The target was the phage integrase SAM-like domain-containing protein from Ligilactobacillus ruminis.

Target sequence: MKKNSNNKTTRTRYNNVYKDYKGVIFFSVCLGKDENGKRITKKTRKSLKTGEPFQTTKQANEELQEFVADWKRQHLTVNGGNSDMAFADFINNVFLPYYKKTVRLSTFNRKKFLFVRIITYFGEKVKLTEITSVDCLEFQQFLLSHYARSSVRVIMQTFKQMLKYAENHELIAKNPMNKVQDLPLTDNILTLFNNTM

Starting nanobody, numbered sequentially along the chain: QVQLQESGGGLEQPGGSLRLSCATSGVISGFNMIGWYRQAPGKQRELVATFLIFGPIEYADFVEGRFTISRDNAKNTVYLQMNGLRPEDTAVYYCHALLGRSSSQPAGEYWGQGTQVTVSS

Co-folded model of the target and the binder:
Amino acid sequence: MKKNSNNKTTRTRYNNVYKDYKGVIFFSVCLGKDENGKRITKKTRKSLKTGEPFQTTKQANEELQEFVADWKRQHLTVNGGNSDMAFADFINNVFLPYYKKTVRLSTFNRKKFLFVRIITYFGEKVKLTEITSVDCLEFQQFLLSHYARSSVRVIMQTFKQMLKYAENHELIAKNPMNKVQDLPLTDNILTLFNNTM
Amino acid sequence: QVQLQESGGGLEQPGGSLRLSCATSGVISGFNMIGWYRQAPGKQRELVATFLIFGPIEYADFVEGRFTISRDNAKNTVYLQMNGLRPEDTAVYYCHALLGRSSSQPAGEYWGQGTQVTVSS
Repeated sequence: MKKNSNNKTTRTRYNNVYKDYKGVIFFSVCLGKDENGKRITKKTRKSLKTGEPFQTTKQANEELQEFVADWKRQHLTVNGGNSDMAFADFINNVFLPYYKKTVRLSTFNRKKFLFVRIITYFGEKVKLTEITSVDCLEFQQFLLSHYARSSVRVIMQTFKQMLKYAENHELIAKNPMNKVQDLPLTDNILTLFNNTM
Repeated sequence: QVQLQESGGGLEQPGGSLRLSCATSGVISGFNMIGWYRQAPGKQRELVATFLIFGPIEYADFVEGRFTISRDNAKNTVYLQMNGLRPEDTAVYYCHALLGRSSSQPAGEYWGQGTQVTVSS
């Protein structure tokens, strides 16, 4: 194995553009962290446009700047949206105005109690982006302890719909409800034994 | 850690009244949900009445206006005024609190030890 190139690289006039011990031009940049907290790094000795080795440090720098700008545009749209938006604010100011346009007023008024139960569990200050799949499973279990199975099904369907809307509009990268199984419709015996309303 | 301690249970006649108290070690306004459940022998625990942080007070249908939940934030205490008691109200009454999920902690559910209410004919 060759030694780590850190010990033999030289700087250029451009940040994040280097030459190795053989004079080969490359760029190396940290773009942030992935969903597991691991650093995302891009390093290349070859033009992203042609696939050939960089001919000049200026070429490498220009391609670096273009790559970083494109990466930020893509990832700020998905991950850097309104990341400090509270879930309650998302419900009240984003989802509910949309939902009101798609259902009759009587349906909207009837379902507002479902939104109250969702907000009650998570609280006003939990951020939309902080809700995890584990939180969704724990929420479902809480609801099953407190409400009839048919009510829990409707609440969870509404909750999933809201998070799908957030995902579709790039307010979150991934719907945390994707890994939560729907409650089966046919479990009437358990509903009779779980006599909480 | 939140601790809940009920008091005020006892024996009463039908039509009588009791007032239950739940003293909490936590600040009442910090709970997303705080209130009362009950469990009769051989039955599952069921909601009686609860405060919700951003919703109306929720009462079970069987309360039928007979019980009133209230709170004293300065004393960190929640009350259940029970009027028009019936034999079917005989149960252990539990204080219940929900501390909602936050960036620093998972959601937490807390129960008291319970207080016995017995309504005899």

All structures and changes in binding described here were predicted, and none was measured.

The first variant, N32E in CDR1 of the nanobody, was predicted to weaken binding relative to the starting design. N32 had rested against target T120 and hydrogen-bonded to its backbone. Glutamate is longer and cannot donate a hydrogen bond, which may explain the loss, although the variant could not be placed reliably on the target.

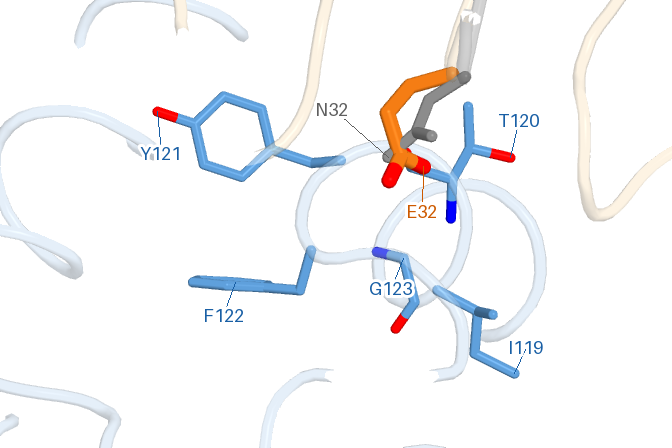
N32E overlaid on the earlier pose beside target residues I119 to G123, with the old side chain gray, the new one orange and target residues blue. In every panel, a dashed line is a polar contact in that particular model; some don't hold up in repeat predictions, and the text doesn't count them.

G100Y, in CDR3, also came out behind in the prediction. The glycine had only grazed target Y121, and the variant's pose was uncertain. The loop may have needed glycine's flexibility or lacked room for a ring.

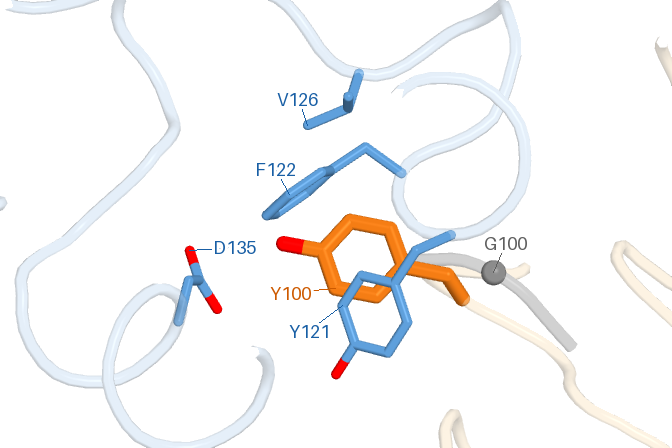
G100Y with target Y121, F122, V126 and D135.

Predicted affinity was lower for H96S/G100W in CDR3. Serine replaced a histidine that had packed against target H146, while tryptophan added bulk near target Y121. No dependable pose emerged, and either mutation could have been responsible.

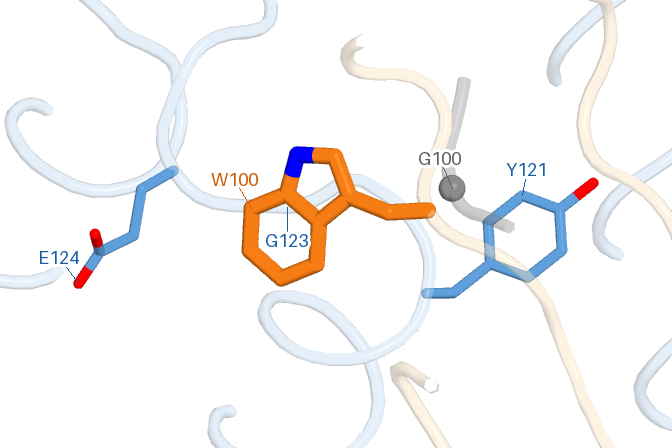
G100W with target Y121, G123 and E124.

E58V, in CDR2, was predicted to weaken binding. E58 had formed a salt bridge with target R117, which a short, uncharged valine cannot make. Losing that pairing was the likely cause, though the binding geometry was unresolved. The starting design remained the current lead.

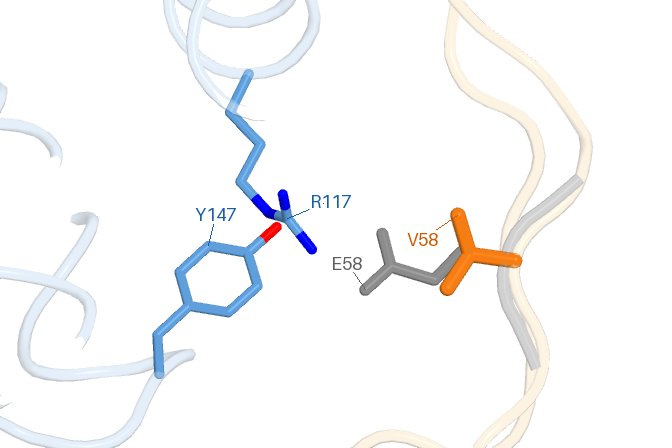
E58V overlaid on the earlier pose, with target R117 and Y147.

The CDR2 pair L52D/P56V came out far ahead in the prediction and became the current lead. L52 had only brushed target V116 and T120, whereas D52 packed against V116. Neither proline nor valine at position 56 made a consistent contact. The pose shifted, bringing nanobody I53 against target I119, G123 and E124, while nanobody F54 left E124. Removing proline may have let the loop settle differently, but this variant alone could not separate the two mutations.

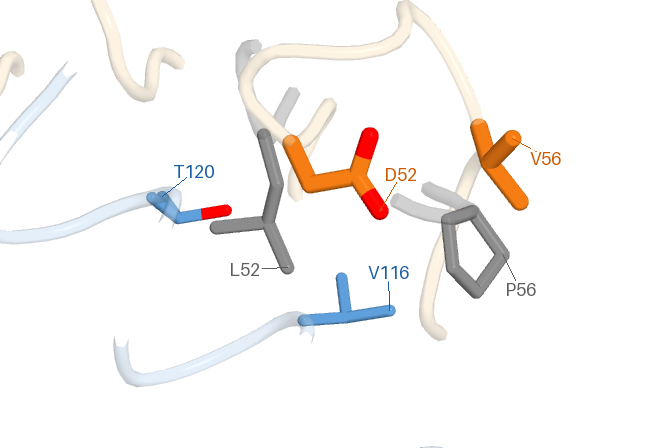
L52D/P56V with target V116 and T120.

The reversion D52L was predicted to strengthen binding greatly again and was carried forward. Where aspartate had packed only on target V116, leucine covered F113 as well, a nonpolar surface that presumably suited it better than a charge. Nanobody V56 now reached target F113, F54 regained target E124, and the I53 backbone hydrogen-bonded to target T120. The current lead differed from the start only by P56V, which pointed to valine as the source of the earlier gain.

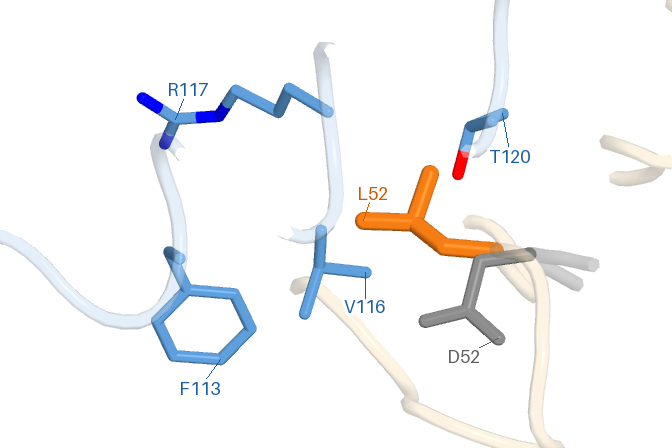
D52L with target F113, V116, R117 and T120.

L99R, in CDR3, left predicted affinity essentially unchanged and was not kept. Neither side chain engaged the target consistently, so the added charge apparently had no partner.

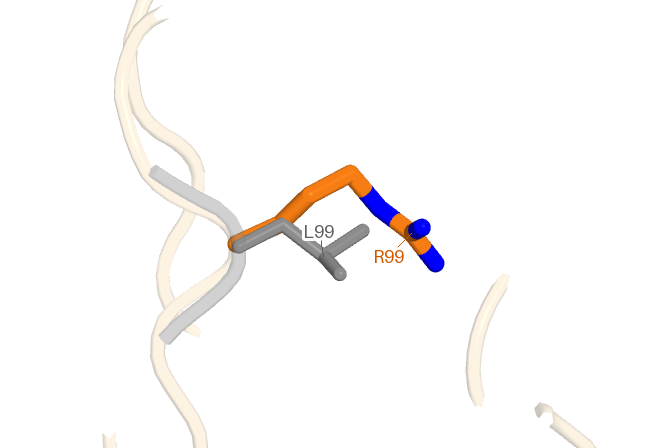
L99R, with no target residue near enough to be drawn.

L52E/H96T fell far behind the current lead in the prediction. E52 exchanged packing on target F113 and V116 for a hydrogen bond to T120, and T96 did not maintain the histidine's contact with target H146. Nanobody E58 also lost its hydrogen bond to target Y147, and nanobody R101 its contacts with target Y121 and F122. The result echoed the cost of aspartate at position 52, but both mutations may have contributed.

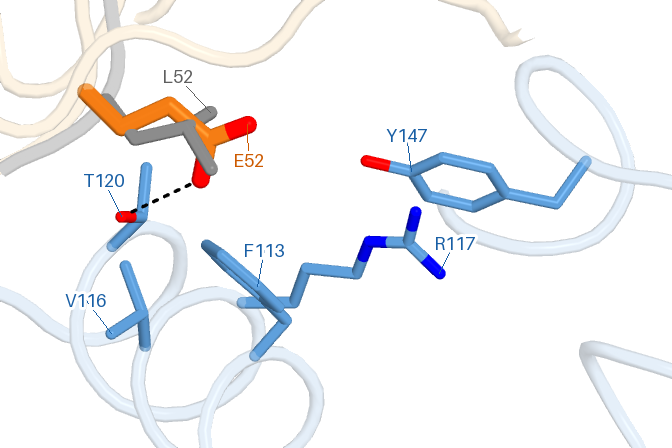
L52E with target F113, V116, R117, T120 and Y147.

I57A/L98Y came out level in the prediction and was set aside. Position 57 in CDR2 only skimmed target F113 with either residue. In CDR3, L98 had packed on target T120 and F142, while Y98 packed on Y121 and F142 and hydrogen-bonded to the Y121 backbone. These gains may have been offset as nanobody R101 lost contact with target Y121 and F122, and nanobody S103 with target E130.

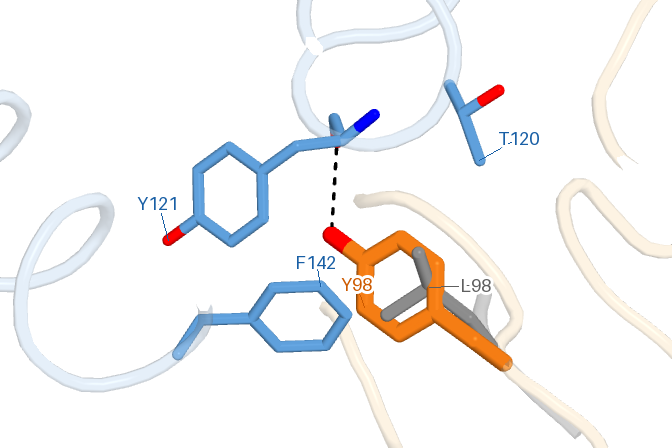
L98Y with target T120, Y121 and F142.

Predicted affinity dropped with L98Q. Glutamine still lay against target F142 but replaced packing on T120 with a hydrogen bond to its backbone. The bond between nanobody S103 and target E130 disappeared, as it had in the preceding variant without a net penalty. A polar amide therefore seemed a poorer partner for F142 than leucine or an aromatic ring.

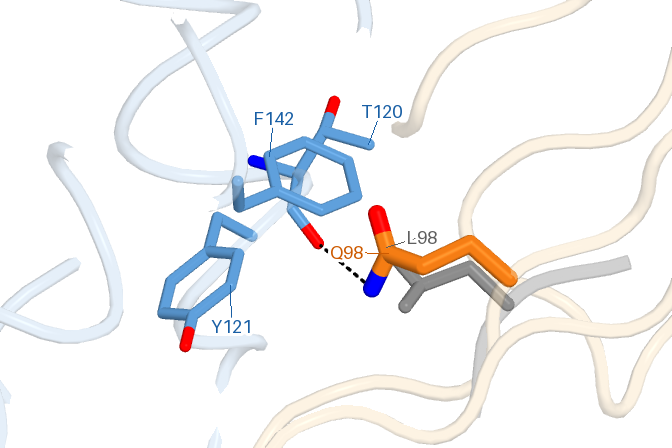
L98Q with target T120, Y121 and F142.

M33R, in CDR1, made no appreciable difference to predicted binding and was not adopted. Arginine preserved methionine's packing on target T120 and added a hydrogen bond to Y147, while nanobody S103 lost its bond to target E130. The new bond may only have repaid that loss or the cost of drawing a charge out of water.

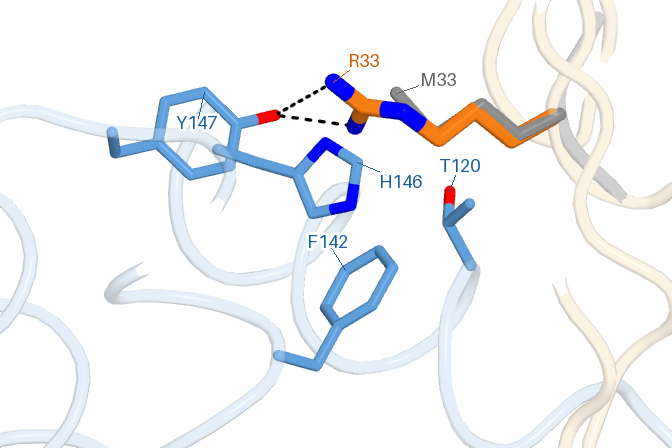
M33R with target T120, F142, H146 and Y147.

The prediction for E109L, in CDR3, matched the current lead, which was retained. Leucine packed on target F142 and H146 as glutamate had, but could not hydrogen-bond to H146. Nanobody H96 gained a bond to that histidine as framework Y37 lost one. Position 109 thus appeared to need its packing more than its charge.

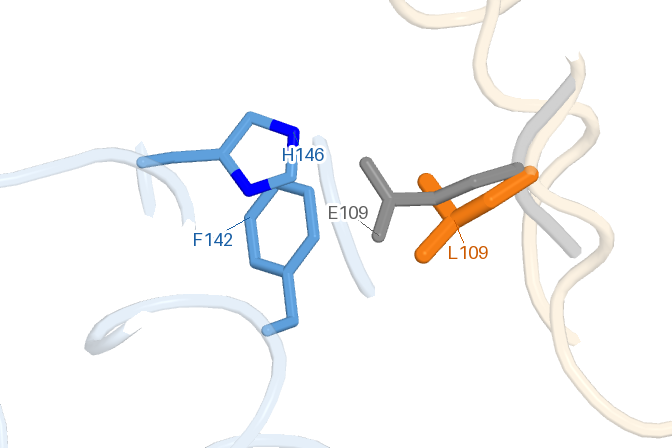
E109L with target F142 and H146, the earlier nanobody overlaid on the new pose.

L52F was predicted to weaken binding. Phenylalanine kept leucine's contacts with target F113 and V116 and extended to R117 and T120. However, nanobody M33 lost its packing on target T120, and nanobody E58 its hydrogen bond to target Y147. The ring may have crowded its neighbours, so that broader contact did not mean a better fit.

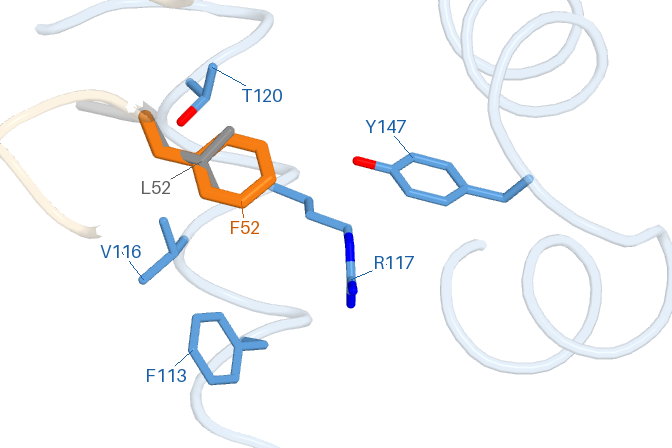
L52F with target F113, V116, R117, T120 and Y147.

With I53V/F54Y in CDR2, predicted affinity stayed about the same, as did the choice of lead. The shorter V53 lost target E124 but kept its packing on I119 and T120 and its backbone hydrogen bond to T120. Y54 retained phenylalanine's packing on target I119 and E124 and added a hydrogen bond to N92. A small loss and a small gain may have cancelled, or neither mattered much.

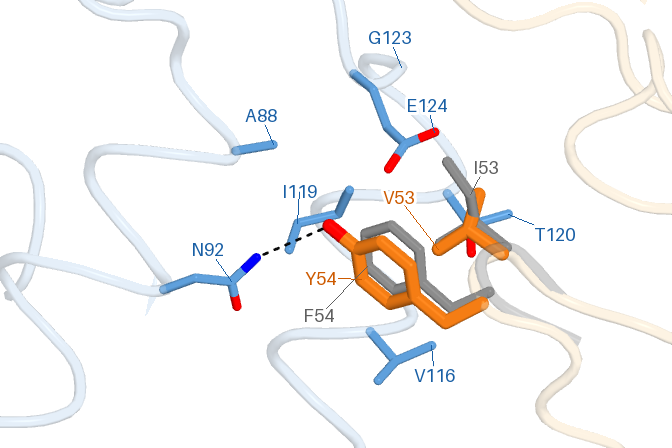
I53V/F54Y with target A88, N92, V116, I119, T120, G123 and E124.

F54Y/V56I likewise came out even in the prediction and was not carried forward. Y54 again added the bond to target N92, and I56 covered target F113 and V116 just as valine had. Either branched hydrophobic residue seemed to suit this patch, and the tyrosine hydroxyl again brought no evident benefit.

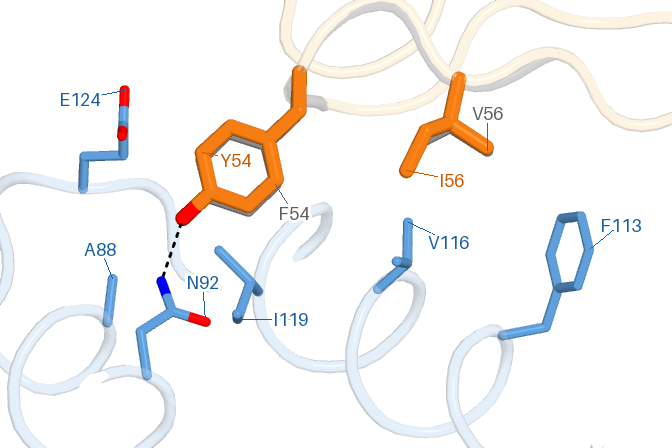
F54Y/V56I with target A88, N92, F113, V116, I119 and E124, the earlier nanobody overlaid on the new pose.

M33N/H96T was predicted to weaken binding sharply. N33 still packed on target T120, but T96 made only marginal contact with target H146, where histidine had packed. Every variant with a smaller residue at position 96 had fallen behind, suggesting that the ring mattered. That position was never mutated alone, however, and shortening residue 33 may also have been costly.

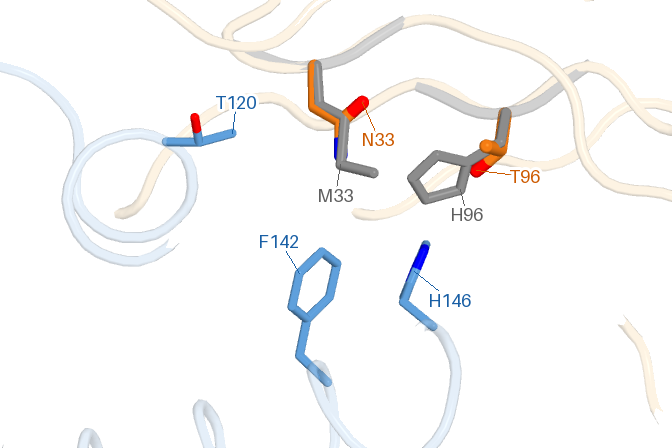
M33N/H96T with target T120, F142 and H146, the earlier nanobody overlaid on the new pose.

Predicted affinity was far lower for L52I/S102D. I52 kept target V116 but lost F113. In CDR3, S102 had grazed target V126, and D102 instead grazed F122 and G123. The pose shifted, and nanobody Y37 and M33 lost target H146 and T120, respectively. New contacts, including nanobody L47 on target F113, apparently did not compensate. Either isoleucine's different branching or the added negative charge could have caused the displacement.

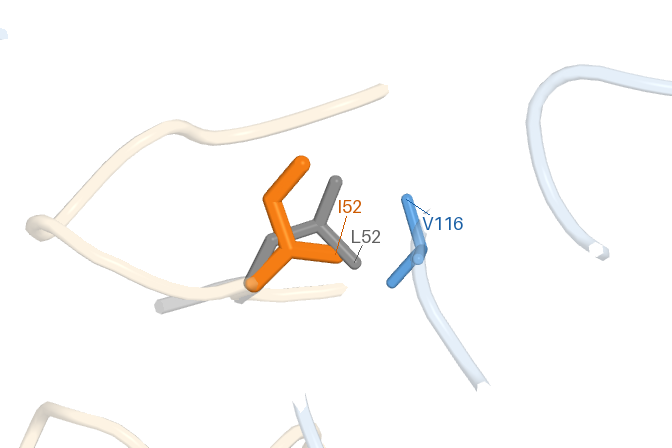
L52I with target V116, the earlier nanobody overlaid on the new pose.

M33R/I53V was neither ahead nor behind in the prediction and did not replace the current lead. R33 kept its packing on target T120, reached F142 and hydrogen-bonded to Y147, while V53 again gave up target E124. Nanobody R101 lost target Y121 and F122, and nanobody S103 lost target E130. As before, the contacts were rearranged without evident gain.

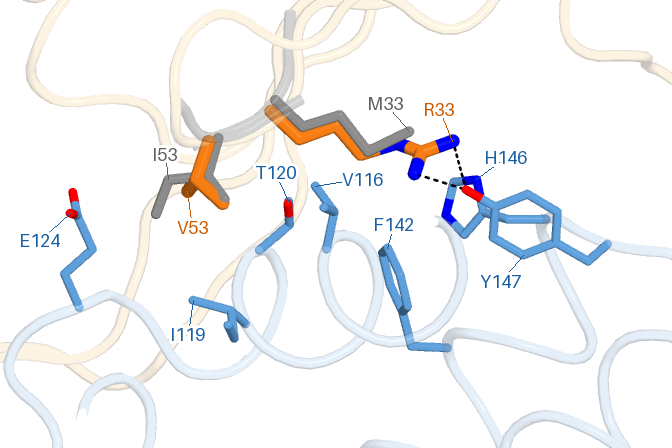
M33R/I53V with target V116, I119, T120, E124, F142, H146 and Y147.

The best design overall was the one reached after D52L, carrying P56V as its only net mutation. It came out far ahead of the start in the prediction, with a confidently modelled interface.

Final sequence: QVQLQESGGGLEQPGGSLRLSCATSGVISGFNMIGWYRQAPGKQRELVATFLIFGVIEYADFVEGRFTISRDNAKNTVYLQMNGLRPEDTAVYYCHALLGRSSSQPAGEYWGQGTQVTVSS

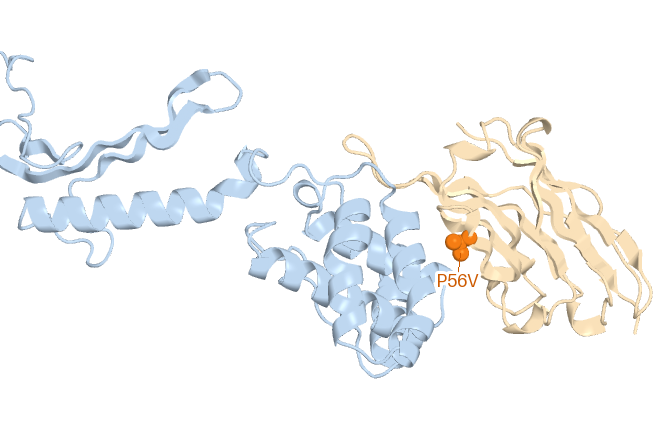
The final complex, with the target pale blue, the nanobody pale orange and the side chain that differs from the start shown as orange spheres.

The predictions favored a nanobody whose CDR2 laid well-fitting hydrophobic side chains over target F113, V116 and I119. This meant leucine at position 52, valine or isoleucine at 53 and 56, and an aromatic ring at 54. Beside this patch, they favored keeping nanobody E58 paired with target R117 and nanobody N32 bonded to the backbone of target T120. Target F142 and H146 were best served by leucine or tyrosine at nanobody position 98, glutamate or leucine at 109, and probably histidine at 96. Nanobody Y37 on target H146 and R101 paired with target D135 also formed part of the interface, but were never varied.

The predictions disfavored proline at nanobody position 56, an acidic or aromatic residue at 52, glutamate at 32, glutamine at 98 and a large ring in place of G100. Small residues at 96 and the L52I/S102D pair also fared poorly, though only as combined mutations. Added hydrogen bonds to target N92 or Y147 brought no predicted advantage, whereas close nonpolar packing by CDR2 accompanied the best predicted binding.